Side-chain replacements in a minibinder against an IS200-like transposase domain

The target was a transposase IS200-like domain-containing protein, and the sequence used may represent one domain of it. The site comprised a set of β-strands with their neighboring loops and helices. All structures and binding outcomes reported here came from computational prediction rather than measurement.

Target sequence: MGVTLRTNANIAFQCAYHVVWCPKYRRKVIGGRMERRLKEIIVEVIEEKGAWLIEMETMPDHVHLLVEVDPQYGVHKLVKAIKGRSSRLLREEFPWLRSRLPSLWTNSYFVATVGGAPLSVIKRYVETQKDR

Starting 65-residue binder: QEYYAESLYSRDQLDKMIRAARERGDEEAARAFEEYKRAKEKGRLTSEEIKEFGIAYVLFLALLE

Predicted structure:
């Protein structure tokens, strides 16, 4: 049991997420100074959006984050912000990324809750009755 | 939308992914998908198992382009 029981209850309501994505074509482009900048950008965006970085692992061909995010903002919006800003800034700072790749990242990414709870496809469903 | 598809796949879907990975010679992906399938059959997934599946999944998808 931790010393911050209230925080544990709040964390349960805001679930931590595994997030994984990779460079276009699975290219091994994450390394050296580019990797250092990528980590800085990730931290900056996470802090700017009020999310919480729990773990970060970068490898030449993928990125893994464990993040906690306000459910009102949403993990998908956070991931899009990270991928978008990092693609723009890194391609500006490292021109070889632009000559080697049409875009830095694949369009897709993986997201799942940390506790093993299933992450269902989020489709809003409405009862058969139309709203009135 | 589909881009954050479920981290849970049916047994049949996982079997298809395992076969596809092996047909392409991607034994790393195949083993990762098999380990995930076994973990699902136990009824609980650890955080590390979900992470490893997610990594294998996106790396496998990236090669389908």
């Amino acid at each position: 049991m931790g010393v911050t029981l209230r925080t544990n209850a709040n964390i349960a309501f805001q679930c931590a997420y595994h997030v994984v994505w990779c460079p276009k074509y699975r290219r091994k482009v994450i390394g050296g100074r580019m990797e250092r900048r990528l980590k800085e950008i990730i931290v900056e965006v996470i802090e700017e959006k009020g999310a919480w970085l729990i773990e970060m692992e970068t490898m030449p061909d993928h990125v893994h984050l464990l993040v906690e995010v306000d459910p009102q903002y949403g993990v998908h919006k956070l991931v899009k912000a990270i991928k978008g800003r990092s693609s723009r800034l890194l391609r500006e700072e490292f021109p070889w990324l632009r000559s080697r790749l049409p875009s830095l990242w694949t369009n897709s990414y993986f997201v799942a809750t940390v506790g093993g709870a299933p992450l269902s496809v989020i489709k809003r469903y409405v009862e058969t009755q139309k709203d009135r | 939308q589909e881009y954050y598809a479920e981290s849970l796949y049916s047994r049949d879907q996982l079997d298809k992914m395992i076969r596809a990975a092996r047909e392409r010679g991607d034994e790393e992906a195949a083993r990762a998908f098999e380990e995930y399938k076994r973990a699902k059959e136990k009824g609980r997934l650890t955080s590390e198992e979900i992470k490893e599946f997610g990594i294998a999944y996106v790396l496998f998808l990236a090669l389908l382009e």

The binder initially engaged the target through its N-terminal strand and adjoining loop, and through its third helix, which ran across target H18, V20 and F110 toward R26. Each variant was compared with the parent sequence, meaning the best design up to that point. Replacements always refer to the binder.

E6L with I50L was predicted to impair binding. Loop residue 6 moved from target L119 to F110 as the binder shifted. In the third helix, I50 had packed against target H18, F110 and G116, whereas leucine reached only H18, suggesting that shape mattered as well as hydrophobicity.

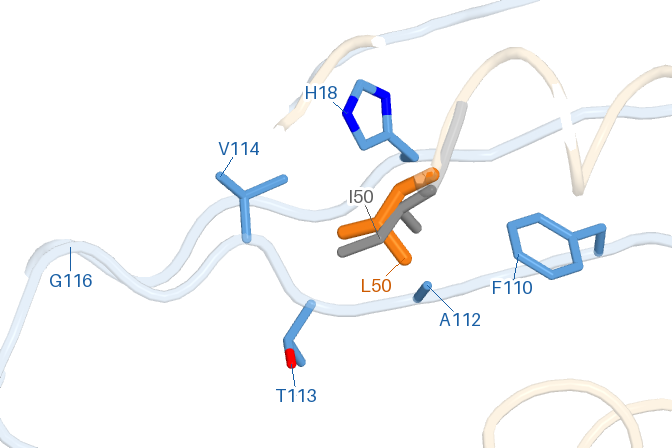
I50L near target H18, F110 and G116, with the old side chain gray, the new one orange and target residues blue. Throughout, dashed lines are the polar contacts of just the one model drawn; only those that persist from model to model count as bonds in the text.

Predicted binding was much weaker with I50Y and K51E, and no reliable placement of the binder emerged. K51, also in the third helix, had formed a salt bridge with target E57 and packed on H64. Glutamate would probably repel E57, while tyrosine may have been too bulky for the space I50 occupied.

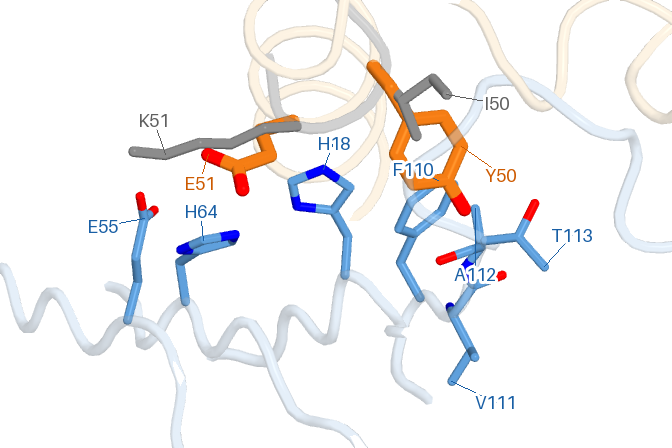
K51E and I50Y laid onto the parent's pose, near target H18, E55, H64 and F110.

The S47G and I55V variant was expected to be a weaker binder. Both positions lay in the third helix. S47 had hydrogen bonded to target H18, including through the backbone, but glycine only grazed it. In the shifted pose, the shorter valine kept target H62 and lost V20.

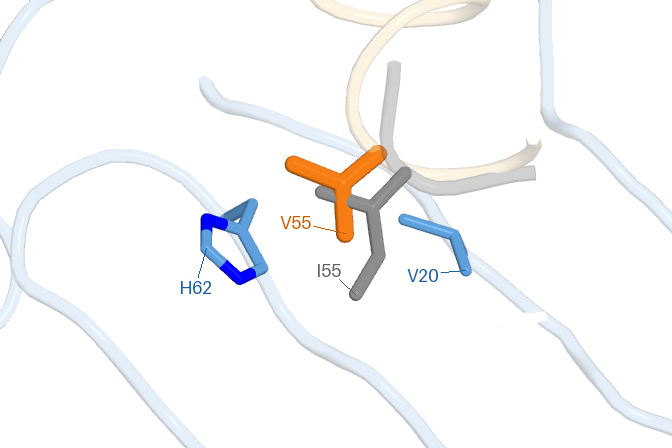
I55V beside target V20 and H62.

Pairing E6L with K51H was predicted to be strongly deleterious. The binder, previously touching target L119 through E6, could not be placed with confidence. Histidine is shorter than lysine and mostly uncharged, so it was probably a poor substitute in the salt bridge with target E57.

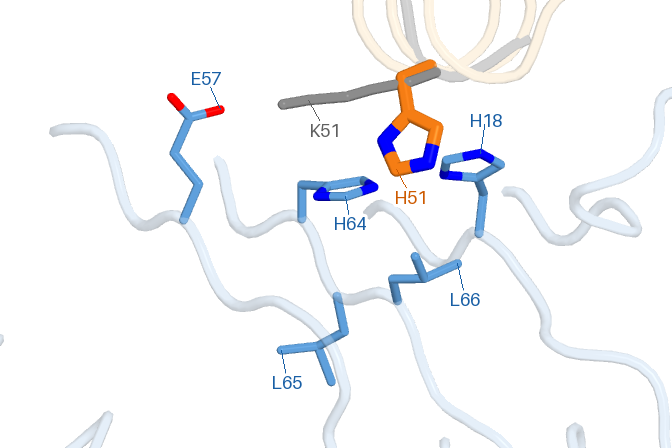
K51H laid onto the parent's pose, near target H18, E57 and H64.

Y4A and S47M together gave weaker predicted binding. Alanine in the N-terminal strand lost the packing of Y4 on target H76. Methionine kept the backbone hydrogen bond to target H18 and reached V114, but lacked serine's hydroxyl bond. A new hydrogen bond from binder E65 to the backbone of target N107 apparently did not compensate.

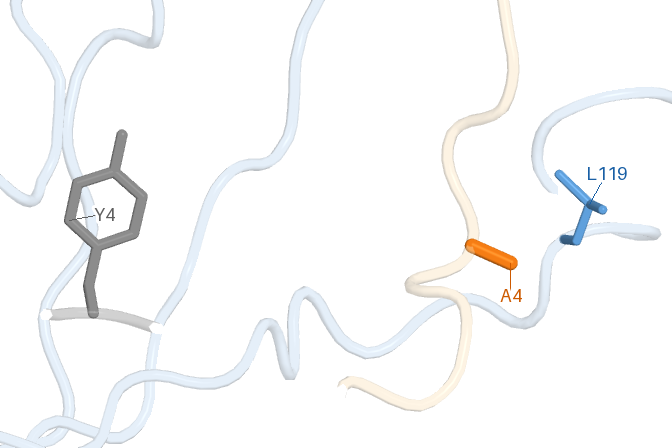
Y4A with the old binder laid onto the new pose, and target L119 drawn.

Y3D with L59D was predicted to impair binding severely, leaving no dependable model of the complex. Strand residue Y3 had only brushed target S108 and Y109, while helix residue L59 had packed against C22, R26 and D61. Aspartate at 59 would remove that nonpolar surface and might repel D61.

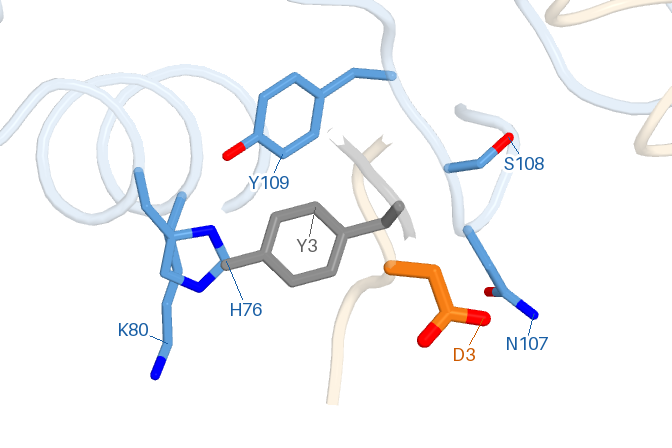
Y3D near target N107, S108 and Y109.

The variant carrying L45T and G54L was expected to be a far weaker binder. Threonine lost the marginal contact of loop residue L45 with target G115 and G116. In the helix, G54 had lightly touched target V20 and F110, and leucine packed on H18, V20 and A112. The pose shifted: binder V58 gained target C22 and binder L61 gained F110, but I50 and F53 lost F110, and V58 lost Y109. The added bulk may have wedged the helix out of position.

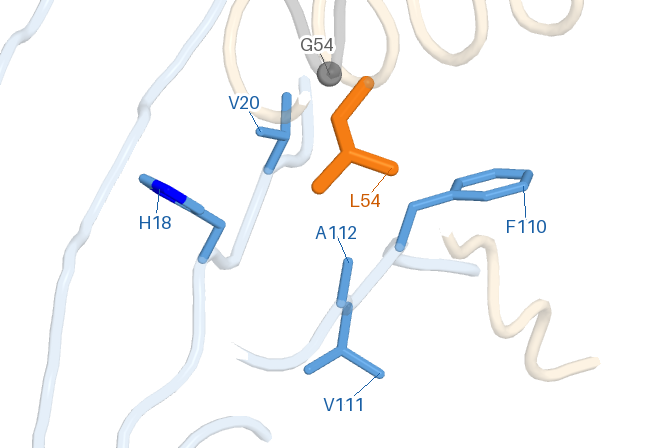
G54L among target H18, V20, F110 and A112.

A5G with V58A was predicted to improve binding, and this variant became the parent sequence. Strand residue 5, previously just touching target V111, now also brushed F110. Helix residue 58 gave up target W21, Y109 and F110, keeping only V20. As the binder shifted, its A62 gained target C22, and its E65 hydrogen bonded to the backbone of N107 and S108. The smaller residues may have let the binder settle more favorably, although their contributions could not be separated.

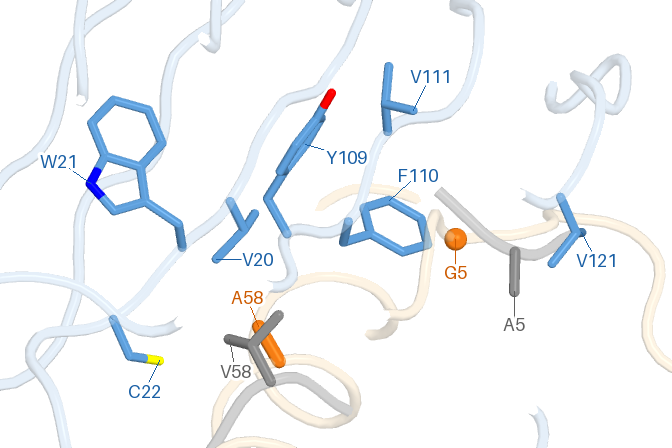
V58A and A5G near target V20, W21, Y109, F110 and V111.

Introducing I50M and L64F was predicted to be deleterious. Methionine kept target H18 but exchanged F110 for A112, and binder K51 lost its packing on H18 as the pose moved. Neither residue at 64, near the helix end, made steady contact, so the changes around position 50 were the likelier explanation.

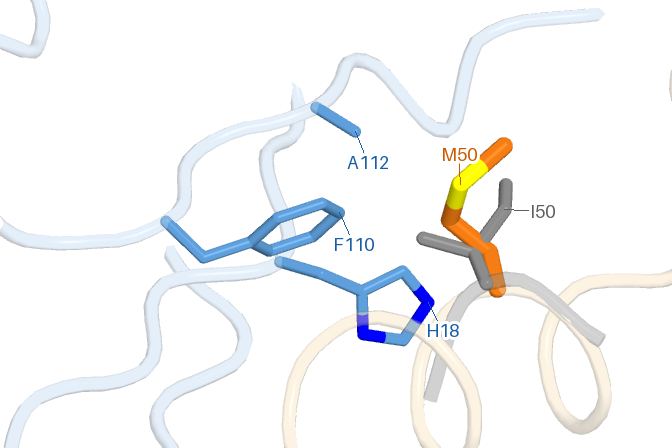
I50M with the old binder laid onto the new pose, near target H18, F110 and A112.

With S47P and A62E, predicted binding was far weaker, and the binder's position became uncertain. Proline has neither a hydroxyl nor a backbone NH, which probably compromised hydrogen bonding to target H18. Glutamate may have been too large for the spot where helix residue A62 met target C22 and R26, despite the arginine's complementary charge.

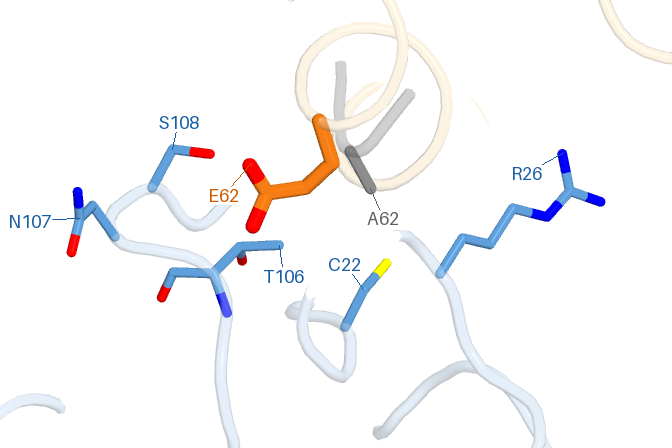
A62E laid onto the parent's pose, near target C22, R26 and T106.

The N-terminal pair E2R and Y3M was predicted to be neutral and was not retained. E2 had grazed target I122, and Y3 had grazed S108, Y109, F110 and I122. Neither new residue made steady contact in the shifted pose, suggesting that these side chains contributed little in this parent.

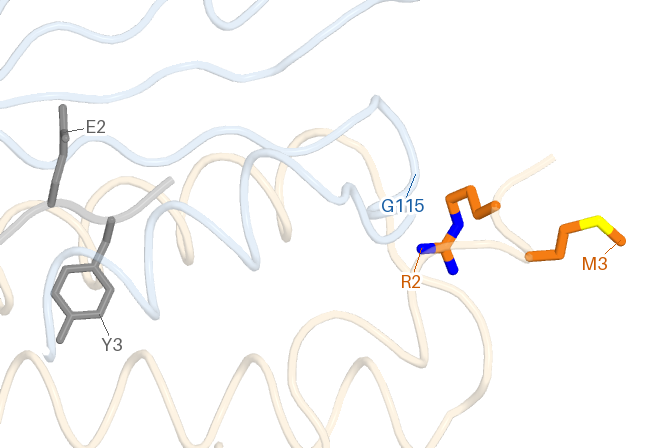
Y3M and E2R with the old binder laid onto the new pose, and target G115 drawn.

Predicted binding was stronger with Y57W and L59K, and both were carried forward. The larger tryptophan extended helix position 57 from target F110 alone to S108 and Y109 as well. Lysine lost leucine's contact with target C22, but packed on R26 and H62 and formed a salt bridge with D61, despite lying near the positive charge of R26. Either the broader aromatic contact or the charge pair could have produced the gain.

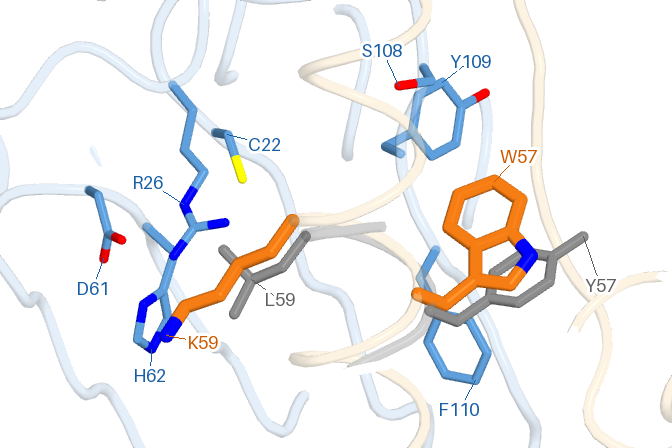
L59K and Y57W near target R26, D61, H62, S108, Y109 and F110.

E2A with K59D was predicted to be highly deleterious, and no credible pose was obtained. In this parent, binder E2 formed a salt bridge with target K80, which alanine could not maintain. Aspartate at 59 would also replace the attraction to target D61 with probable repulsion.

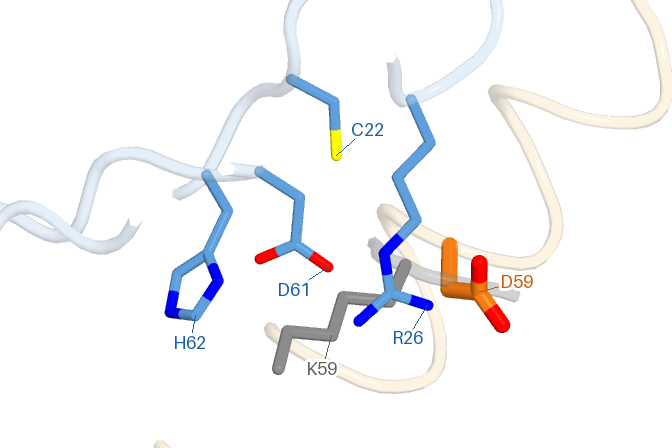
K59D near target C22, R26, D61 and H62.

K51Y combined with K59N was predicted to impair binding greatly. The complex could not be modelled reliably. These replacements removed the positive charges that had paired with target E57 and D61, and the uncharged substitutes probably suited this acidic surface less well.

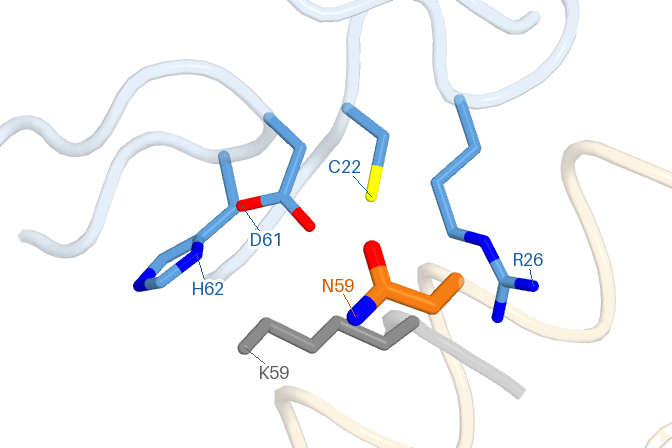
K59N beside target C22, R26, D61 and H62.

The L8W and I55Y variant was expected to be a much weaker binder. Loop residue 8 moved from target P118 to T113. Tyrosine kept the contacts of I55 with target V20 and H62, added H64 and hydrogen bonded to E57. These contacts did not explain the result, although the shifted pose suggested that the larger rings were hard to accommodate.

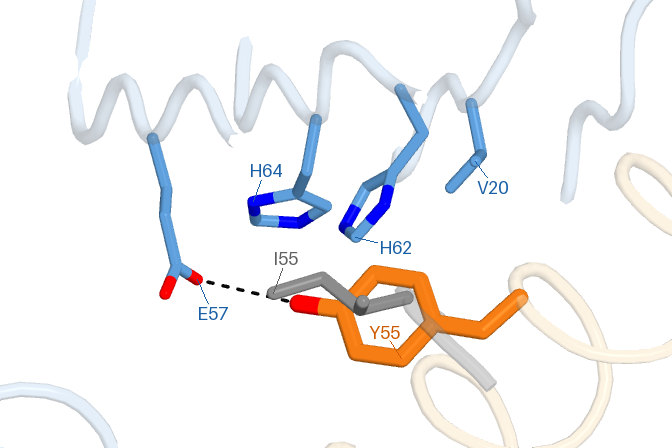
I55Y among target V20, E57, H62 and H64.

L8N with L61M was predicted to be beneficial, and this variant replaced the parent sequence. Asparagine loosened the packing on target P118, while helix residue 61 only skimmed S108 before and after. The gains appeared elsewhere: binder E2 formed a salt bridge with target K83 and packed on N107, and binder Y3 made a backbone-to-backbone hydrogen bond with N107. The effect was therefore probably indirect.

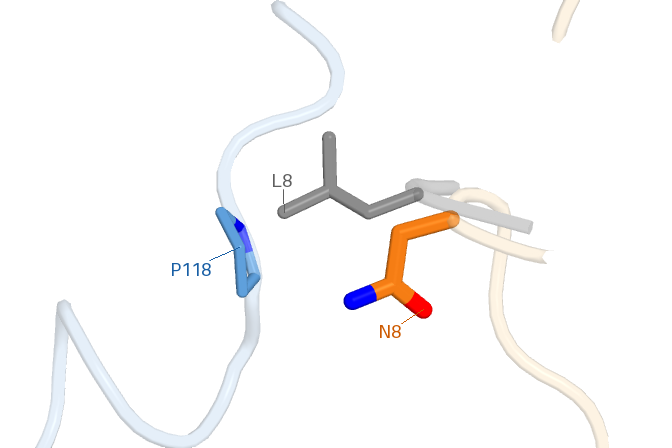
L8N beside target P118.

Predicted binding was much weaker after A62M and E65T. Methionine lost alanine's packing on target C22 and R26 and only grazed T106. Terminal E65 had formed a salt bridge with target K24, packed on T106 and N107, and hydrogen bonded to the backbone of N107 and S108. The shorter, uncharged threonine merely brushed K24 and T106. Binder Y3 also lost its backbone bond to target N107.

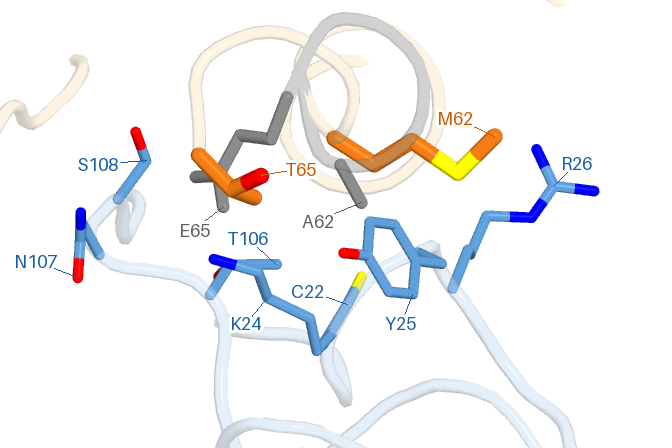
A62M and E65T near target C22, K24, R26, T106, N107 and S108.

I50V with A62V was predicted to impair binding. Valine at 50 kept target H18 and F110 but no longer reached G115. Valine at 62 kept target R26 and exchanged C22 for Y25 and T106, while binder E65 lost its K24 salt bridge and its packing on T106 and N107. Extra bulk at 62 may have displaced the binder's C-terminus.

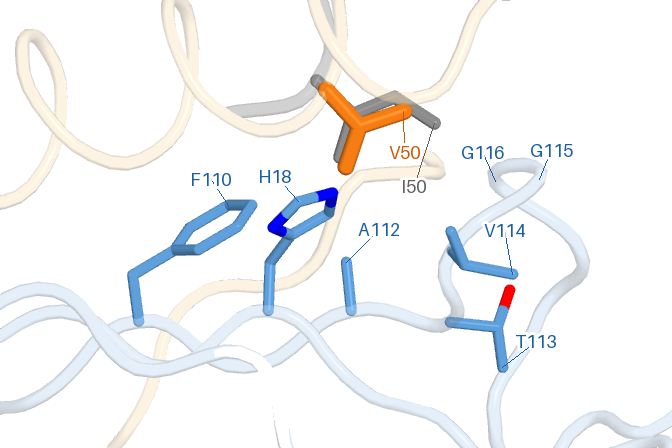
I50V near target H18, F110 and G115.

The best design overall carried A5G, L8N, Y57W, V58A, L59K and L61M. Its predicted binding was far stronger than that of the starting sequence, and its interface was modelled with confidence.

Final binder: QEYYGESNYSRDQLDKMIRAARERGDEEAARAFEEYKRAKEKGRLTSEEIKEFGIAWAKFMALLE

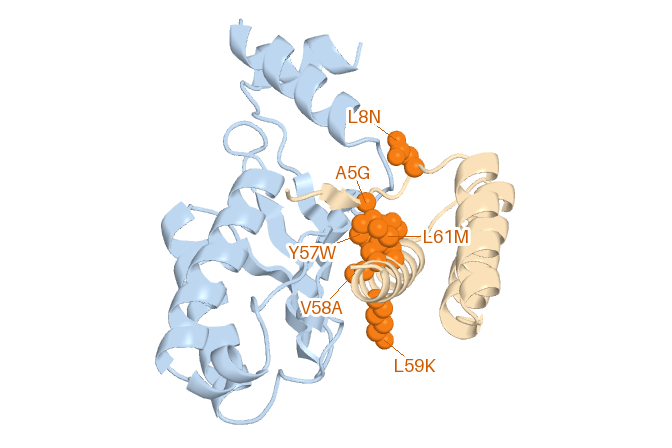
The whole final complex, with the target pale blue, the binder pale orange and side chains that differ from the start as orange spheres.

Taken together, the predictions favored a closely fitted helix beside a backbone-paired strand, although every variant combined replacements and no single effect was isolated. In the final strand, binder Y3 and G5 hydrogen bonded to the backbone of target N107, Y109 and V111, while Y4 covered H76 and Y109. In the helix, the predictions favored isoleucine at 50 against target H18 and F110, isoleucine at 55 against V20 and H62, and aromatic F53 and W57 on F110. They also favored small residues at binder positions 54, 58 and 62, facing target V20, C22 and R26.

The preferred polar residues were binder S47 for target H18, K51 for E57, E2 for K83, and E65 for K24 and the backbone of N107 and S108. Lysine was also favored at 59, packed on target R26 and H62, although its D61 salt bridge was not seen in the final model. The predictions argued against acidic residues at 51 or 59, losing the serine at 47, reshaping I50 or I55, shortening E65, and adding bulk at 54 or 62.